# Tuning a minibinder against a MerR-type protein

The target is an HTH MerR-type domain-containing protein from an unclassified Terrabacter. The site runs from one of its helices through a loop into a pair of strands.

Target sequence: MVVAASDTHEPGVYAGPCDICGDELYAKPGARVVHCRLCNVDYDVEPRRQKLLKKAESKLLGAADIARVLTGVGLKVTPERVRTWIAREQLKPAGIDRARRPLYRLRDAQRLAEQGPFKATRQAA

The starting design, a 93-residue helical minibinder: SLSYEELYMRKRDYRKMASNASSPEEMKRYAEKAVEALEAMVRVAKSDGTFDREQREELRYMFEYVVEFMKKNPPFSDEAVEEVKRKAERLLQ

Co-folded model of the target and the binder:
Amino acid sequence: MVVAASDTHEPGVYAGPCDICGDELYAKPGARVVHCRLCNVDYDVEPRRQKLLKKAESKLLGAADIARVLTGVGLKVTPERVRTWIAREQLKPAGIDRARRPLYRLRDAQRLAEQGPFKATRQAA
Amino acid sequence: SLSYEELYMRKRDYRKMASNASSPEEMKRYAEKAVEALEAMVRVAKSDGTFDREQREELRYMFEYVVEFMKKNPPFSDEAVEEVKRKAERLLQ
Repeated sequence: MVVAASDTHEPGVYAGPCDICGDELYAKPGARVVHCRLCNVDYDVEPRRQKLLKKAESKLLGAADIARVLTGVGLKVTPERVRTWIAREQLKPAGIDRARRPLYRLRDAQRLAEQGPFKATRQAA
Repeated sequence: SLSYEELYMRKRDYRKMASNASSPEEMKRYAEKAVEALEAMVRVAKSDGTFDREQREELRYMFEYVVEFMKKNPPFSDEAVEEVKRKAERLLQ
């Protein structure tokens, strides 16, 4: 029972709630502006993403949650990639939760994702 | 006793000391200490009840990194490498 979806649309990049109505806004990948249909207002995506990331700067998460959150903001981070960072001593535990599972600092993982093994692709064009 | 986080830092420090060792004997001693810290991490995870599939995979990756280090460095025989691999398989069941 293996189902492969051949028509995949990447989920939008989370841009936070509308400042007016609180509706959760998702911009298309690469879009510079996100529109709230309920309030007919536009927001710049990148400043909002930076505010969200700064707000989450010290958040402690397990490795799977780090992968999910960073993928949700467009950084394409798999659980295996996070495990590799941990194993290669690039990402260290920063705490434990109530269930005593190791937690890692989201901002540390974000920095690793932004440095990426694809450093040469930063100058595409 | 030491926490998972403290043991991780010890494992990292010993692995780095092995990498910077001035003799084969020193390198072997520090690598052994790094493996011992990993063993202790497994025991803490099992004792704390956190040893699920995700935790097992994290620890497996850490053992693989130490094995990789040992393979790259001359004082470690193929037999020594296999002993650590077998230890990891047994511990992570």

The binder's first helix lies along target residues I86 to P93. The end of its second helix and the following loop meet target R100 and R101, and its third helix faces the stretch around target R83 to E89. All structures and binding changes here are computed predictions, not measurements. Every replacement is made in the binder and judged against the working design, the best so far.

## Trial 1: Y8->W/T50->I/E58->T

Binder Y8 hydrogen-bonds to the backbone of target I86 and L91 and lies against I86, K92 and P93. Binder T50 touches target R100 and R101, while binder E58 hydrogen-bonds to target Y104.

The predicted interface is about as stable as before, so the working design stands. W8 spreads onto target E89 but loses the L91 hydrogen bond, I50 touches only R101, and T58 trades Y104 for R83 and I86. Gains and losses may cancel.

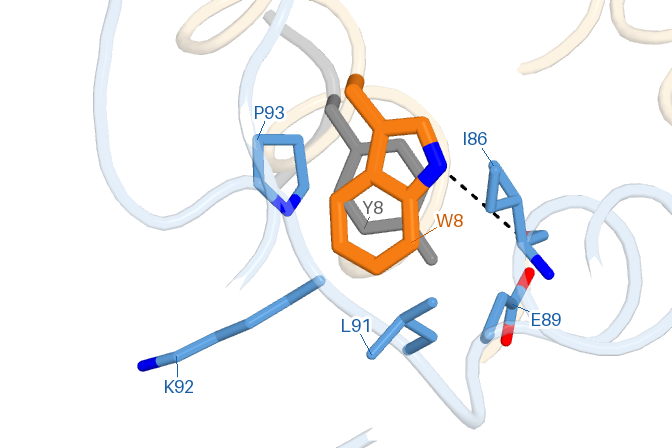
Y8->W beside target I86, E89, L91, K92 and P93, with the old side chain gray, the new one orange and the target blue. Each close-up shows one of several predicted models, with close polar atoms joined by dashes; the text goes by what most predictions agree on, which may be fewer bonds.

## Trial 2: M27->K/E58->T

Binder M27, in the second helix, makes no lasting contact with the target. Binder E58 has its hydrogen bond to target Y104.

The pair likely gives a tighter binder in the prediction, and both replacements enter the working design. K27 also stays off the target, whereas T58 settles against target R83 and I86. Threonine's compact, partly nonpolar side chain may suit this spot, though it brought no net gain in trial 1 and K27 could contribute indirectly.

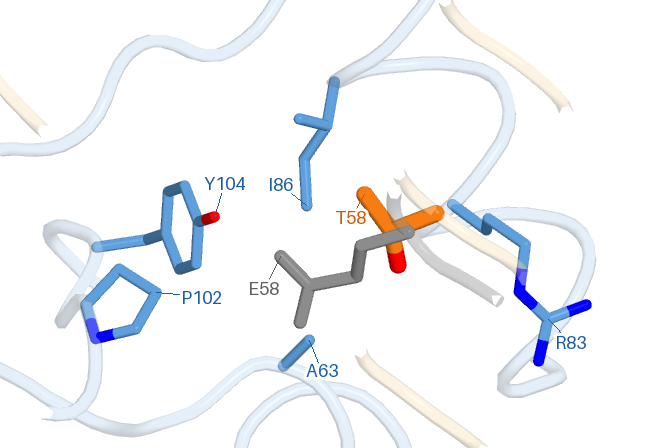
E58->T with target R83, I86 and Y104.

## Trial 3: Y8->F/Q55->W/E57->W

Binder Y8 bonds to the backbone of target I86 and L91. In the third helix, Q55 rests on target P102 and E57 on target R83.

These replacements are predicted to hinder binding severely and are dropped. F8 still packs but, lacking a hydroxyl, cannot form tyrosine's hydrogen bonds. W55 covers target R100 to P102 and W57 stays on R83, while binder T58 loses R83. Lost polar bonding or crowding could be responsible.

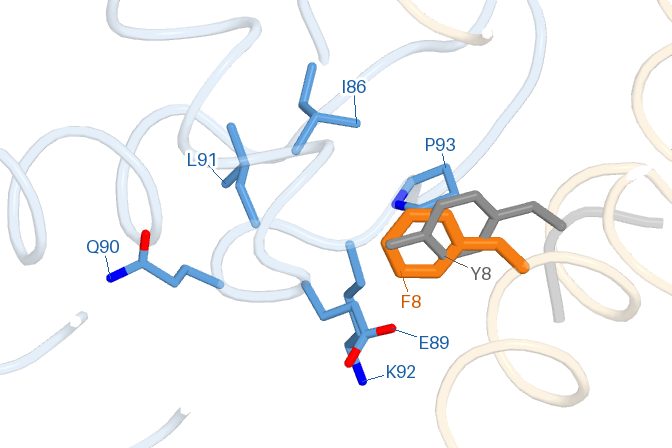
Y8->F with target I86, E89, L91, K92 and P93.

## Trial 4: E5->V/Y8->W/Y61->A

Binder E5 touches target P93 and A94, and binder Y8 sits against target I86, K92 and P93. Binder Y61 now hydrogen-bonds to target E80 and lies across R83 and T84.

The computed effect on binding is an improvement, and all three are kept. V5 meets target P93 and I96, W8 covers E89 and L91 to P93, and A61 merely grazes A87. Valine plausibly suits its nonpolar neighbors better than a charged glutamate does. The Y61 contacts appear dispensable here, but no single replacement can take the credit.

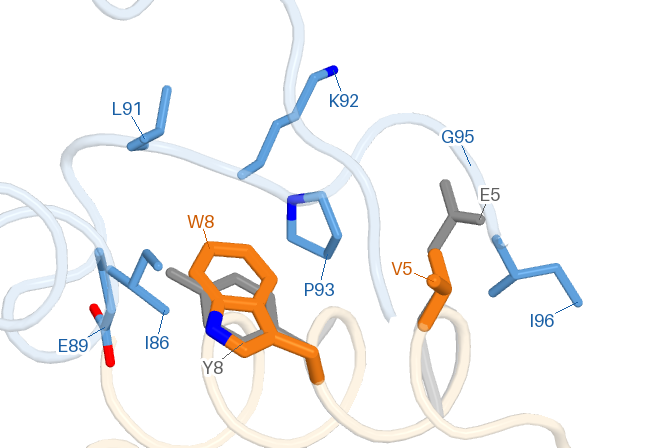
Y8->W/E5->V with target E89, L91, K92, P93 and I96.

## Trial 5: D48->S/E54->W

Binder D48, ending the second helix, forms a salt bridge with target R100. Binder E54, in the third, now forms one with target R83.

The pair is expected to leave binding much as it is and is not kept. Both bridges disappear, but S48 still touches target R100 and W54 lies on A63, P79 and R83. Binder T58 also gains a hydrogen bond to R83. These new contacts may offset the lost charge pairing.

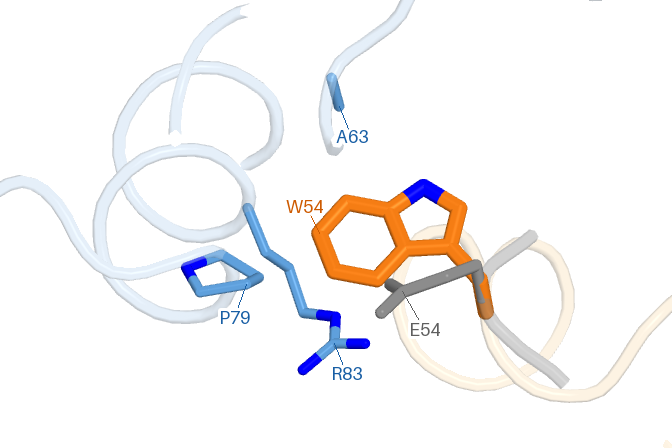
E54->W with target A63, P79 and R83.

## Trial 6: D48->E/T50->I

Binder D48 pairs with target R100, and nearby binder T50 leans on target R100 and R101.

The modelled interface is plausibly as stable as before, and the working design is unchanged. E48 touches target R100 without a salt bridge, while I50 keeps threonine's partners. Arginine has a nonpolar stem as well as a charged tip, which may let it accept either residue at position 50.

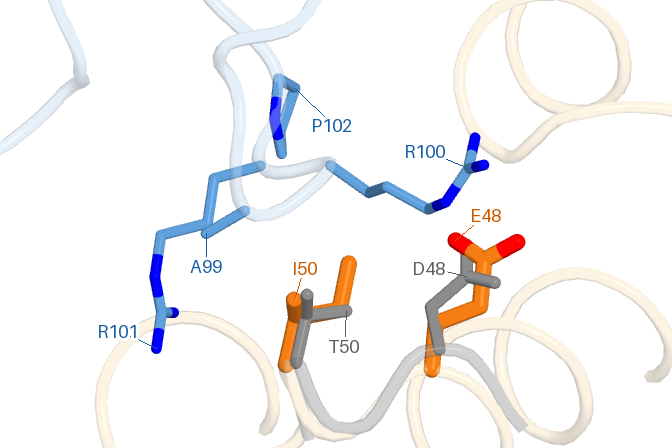
T50->I/D48->E with target A99, R100, R101 and P102.

## Trial 7: R12->E/E54->I

Binder R12, in the first helix, lies against target E89. Binder E54 holds its salt bridge to target R83.

The variant is predicted to be a far looser binder and is discarded. It cannot be placed reliably on the target, so its contacts are unknown. Trial 5 tolerated losing the E54 bridge, which casts suspicion on putting a negative charge near target E89. Isoleucine may also fail to compensate as tryptophan perhaps did.

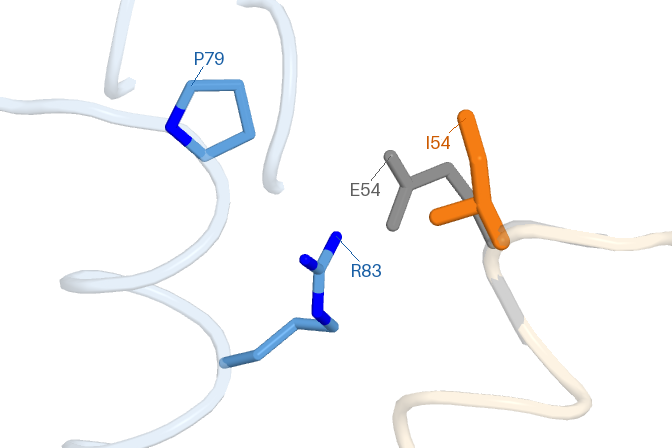
E54->I, overlaid on the working design's pose, with target P79 and R83.

## Trial 8: T50->W/Q55->W

Binder T50 contacts target R100 and R101, while binder Q55 now only brushes target P102.

The pair is computed to be binding-neutral and is left behind. W50 hydrogen-bonds to the backbone of target A99 and R100, and both tryptophans reach P102. Binder D52, however, loses its salt bridge to target R101, perhaps cancelling the gain. Evidently W55 need not be harmful, despite trial 3.

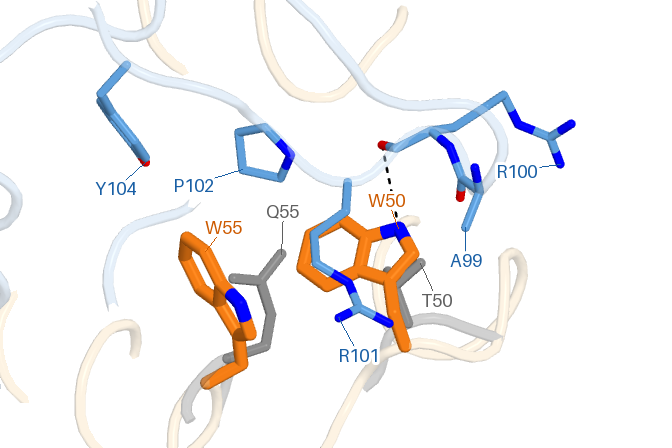
T50->W/Q55->W with target A99, R100, R101 and P102.

## Trial 9: W8->F/Y65->I

Binder W8 covers target E89 and L91 to P93. Binder Y65, in the third helix, spans target A87, R88 and E89.

The predicted effect on binding is a large reduction, so neither is kept. F8 touches target I86 but not L91, I65 no longer reaches E89, and binder E68 loses its salt bridge to R88. Both smaller side chains may fit this turn less well. Phenylalanine at position 8 also accompanied the large loss in trial 3, though it is never tested alone.

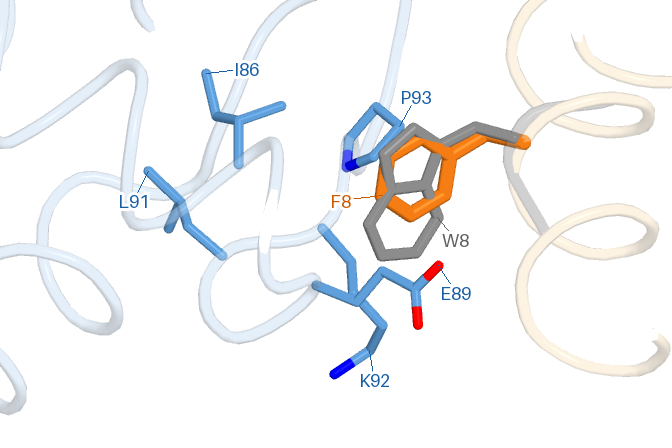
W8->F with target I86, E89, L91, K92 and P93.

## Trial 10: E54->D/Y65->R

Binder E54 pairs with target R83, and the ring of binder Y65 lies over target A87 to E89.

These replacements are expected to weaken binding greatly and are dropped. D54 preserves the bridge to target R83. R65 brings a positive charge close to target R88, and the bridge from binder E68 again vanishes. Repulsion may contribute, but together with trial 9 this suggests that the tyrosine itself matters.

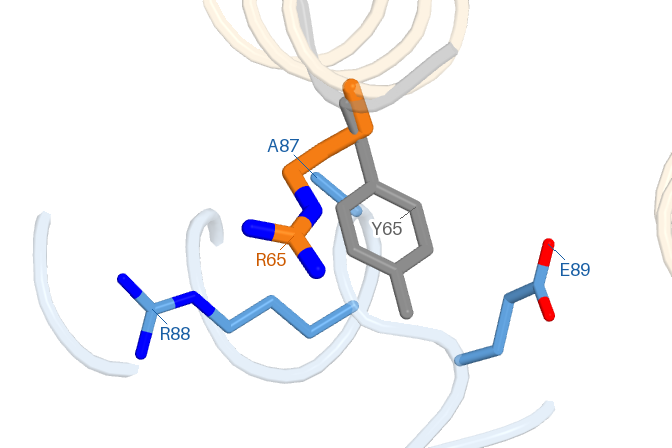
Y65->R with target A87, R88 and E89.

## Trial 11: D48->E/Q55->R

Binder D48 has its salt bridge to target R100, and binder Q55 skims target P102.

The predicted interface is about as stable as before, so the working design stays. This time E48 retains the bridge. R55 packs against target P102 but approaches the like charge of R101, so added contact may be balanced by repulsion.

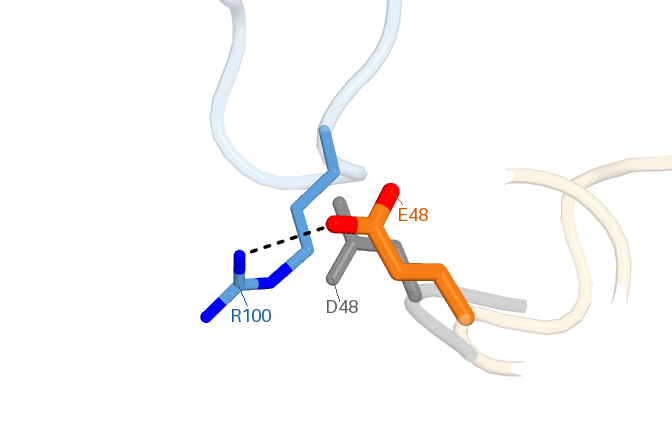
D48->E with target R100.

## Trial 12: M9->Q/F51->P

Binder M9 rests on target K92. Binder F51, in the loop, has no persistent target contact.

The pair likely makes a looser binder in the prediction and is not kept. Q9 hardly reaches target K92, and although P51 stays off the target, neighboring binder T50 loses R101. Methionine may suit lysine's nonpolar stem better, or proline may distort the loop.

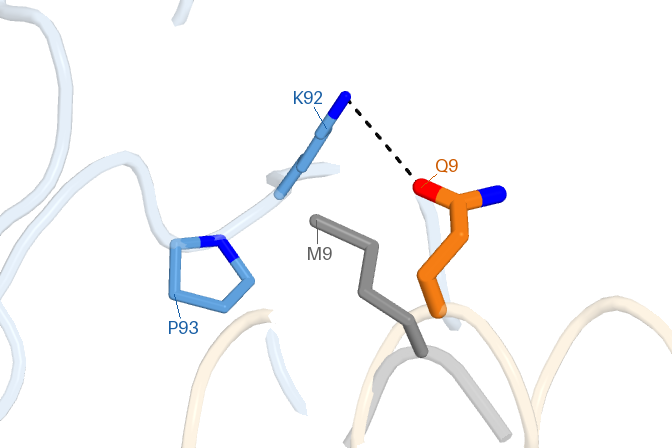
M9->Q with target K92 and P93.

## Trial 13: V5->F/K16->M

In the binder's first helix, V5 sits against target P93 and I96, and K16 makes glancing contact with target E89.

The pair is predicted to hinder binding strongly and is dropped. F5 keeps target P93 but misses I96, and M16 has no stable partner. The ring may fit poorly where valine sat, and a positive charge near E89 is gone, but these small contact changes do not fully explain so large a loss.

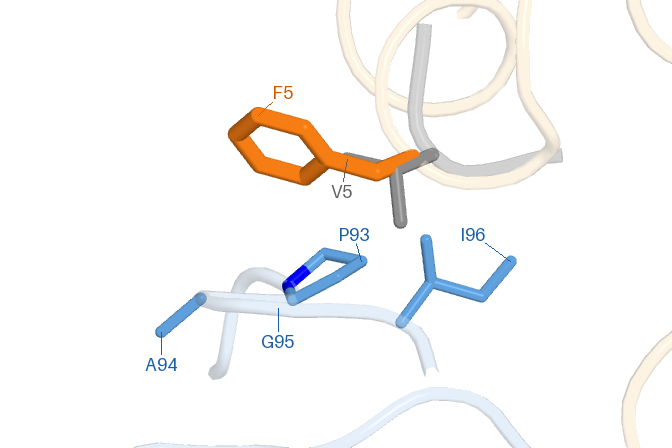
V5->F with target P93, A94, G95 and I96.

## Trial 14: R15->K/T58->D

Binder R15 forms a salt bridge with target E89, and binder T58 packs against target R83 and I86.

The computed effect on binding is a reduction, and the working design stands. K15 preserves its bridge. D58 gains one with target R83 but gives up the packing, including that on I86. With glutamate also displaced in trial 2, position 58 seems to favor threonine over an acid, though K15 may share the cost.

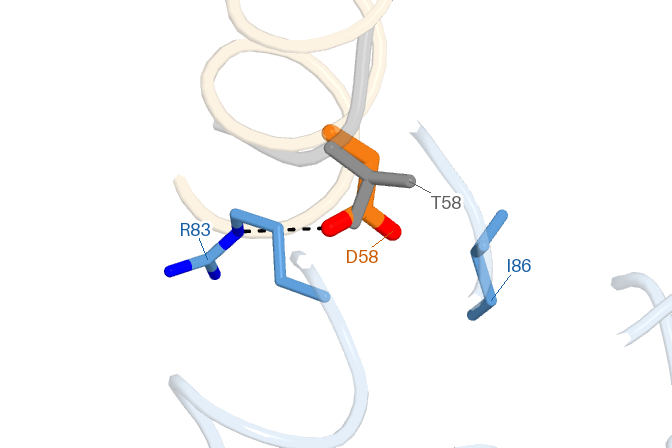
T58->D with target R83 and I86.

## Trial 15: T50->I/Q55->I

Binder T50 lies on target R100 and R101, and binder Q55 scarcely meets target P102.

The pair is expected to improve binding, and both replacements are kept. I50 retains the packing and adds a hydrogen bond from its backbone to target R101, while I55 settles on P102. Since I50 brought no net gain in trials 1 and 6, the benefit plausibly comes from I55 meeting the nonpolar proline ring, or from the two isoleucines together.

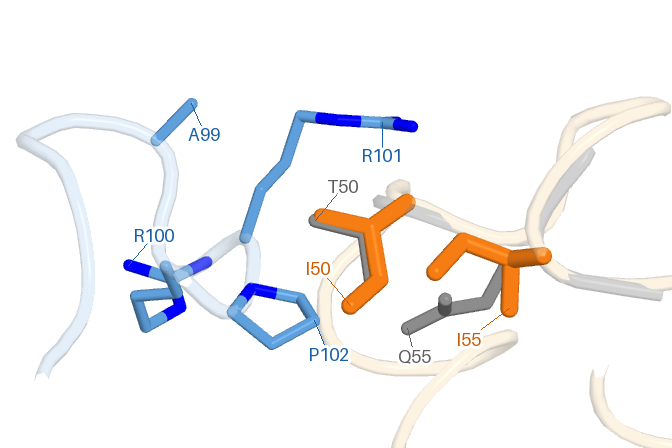
T50->I/Q55->I with target A99, R100, R101 and P102.

## Trial 16: R15->Q/M62->F/E68->Q

Binder R15 and E68 form salt bridges with target E89 and R88, respectively. Binder M62 rests on target A87.

The predicted interface is far less stable, and the variant is discarded. No trustworthy bound arrangement emerges, so new contacts cannot be described. Neutral glutamine can form neither salt bridge, and a rigid phenylalanine may crowd target A87. Any of the three could be responsible.

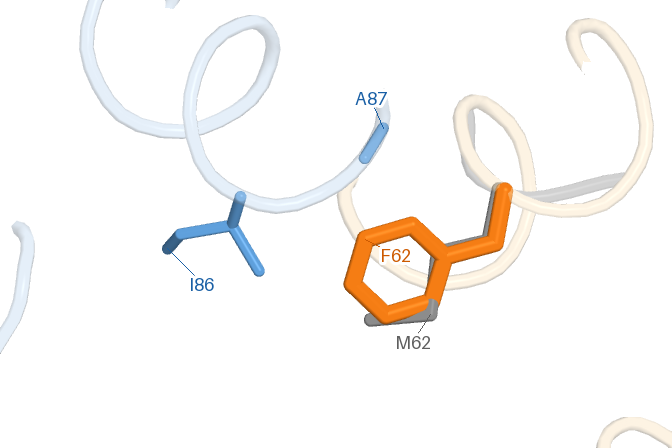
M62->F, overlaid on the working design's pose, with target I86 and A87.

## The resulting design

The best design comes from trial 15 and carries E5->V/Y8->W/M27->K/T50->I/Q55->I/E58->T/Y61->A. It is predicted to bind far better than the starting design, with a confidently modelled interface.

Final sequence: SLSYVELWMRKRDYRKMASNASSPEEKKRYAEKAVEALEAMVRVAKSDGIFDREIRETLRAMFEYVVEFMKKNPPFSDEAVEEVKRKAERLLQ

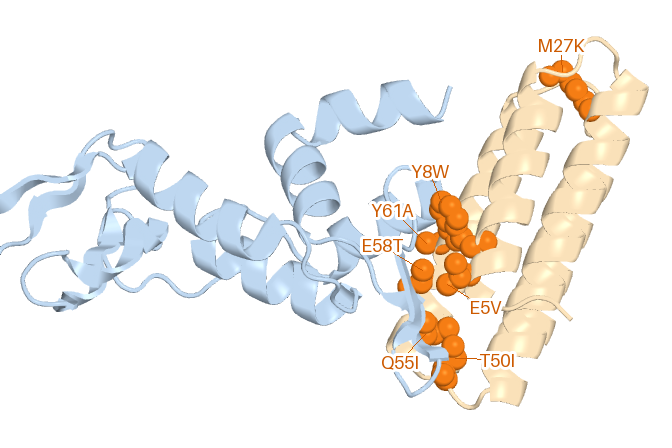
The final complex, with the target pale blue, the binder pale orange and the side chains that differ from the start as orange spheres.

## What this target wants

Because replacements came in groups, the preferences of individual positions remain inferences. The predictions favor tryptophan at binder position 8, lying across target I86, E89, K92 and P93, and tyrosine at 65, over target A87 to E89. Compact branched side chains do well around them: valine at 5 against target P93 and I96, threonine at 58 against R83 and I86, and isoleucines at 50 and 55 along R100 to P102. Binder methionines 9 and 62 are best retained on target K92 and A87.

The predictions also favor keeping binder K11, R12 and R15 positive around target E89, and binder E68 negative opposite target R88. The salt bridges from binder 48 and 54 look more negotiable, and extra bulk at 50 and 55 gives no net gain.

The changes to avoid are those that accompany predicted losses: phenylalanine at binder 5, 8 or 62, isoleucine or arginine at 65, aspartate at 58, proline at 51, and removal or reversal of the charges facing target R88 and E89.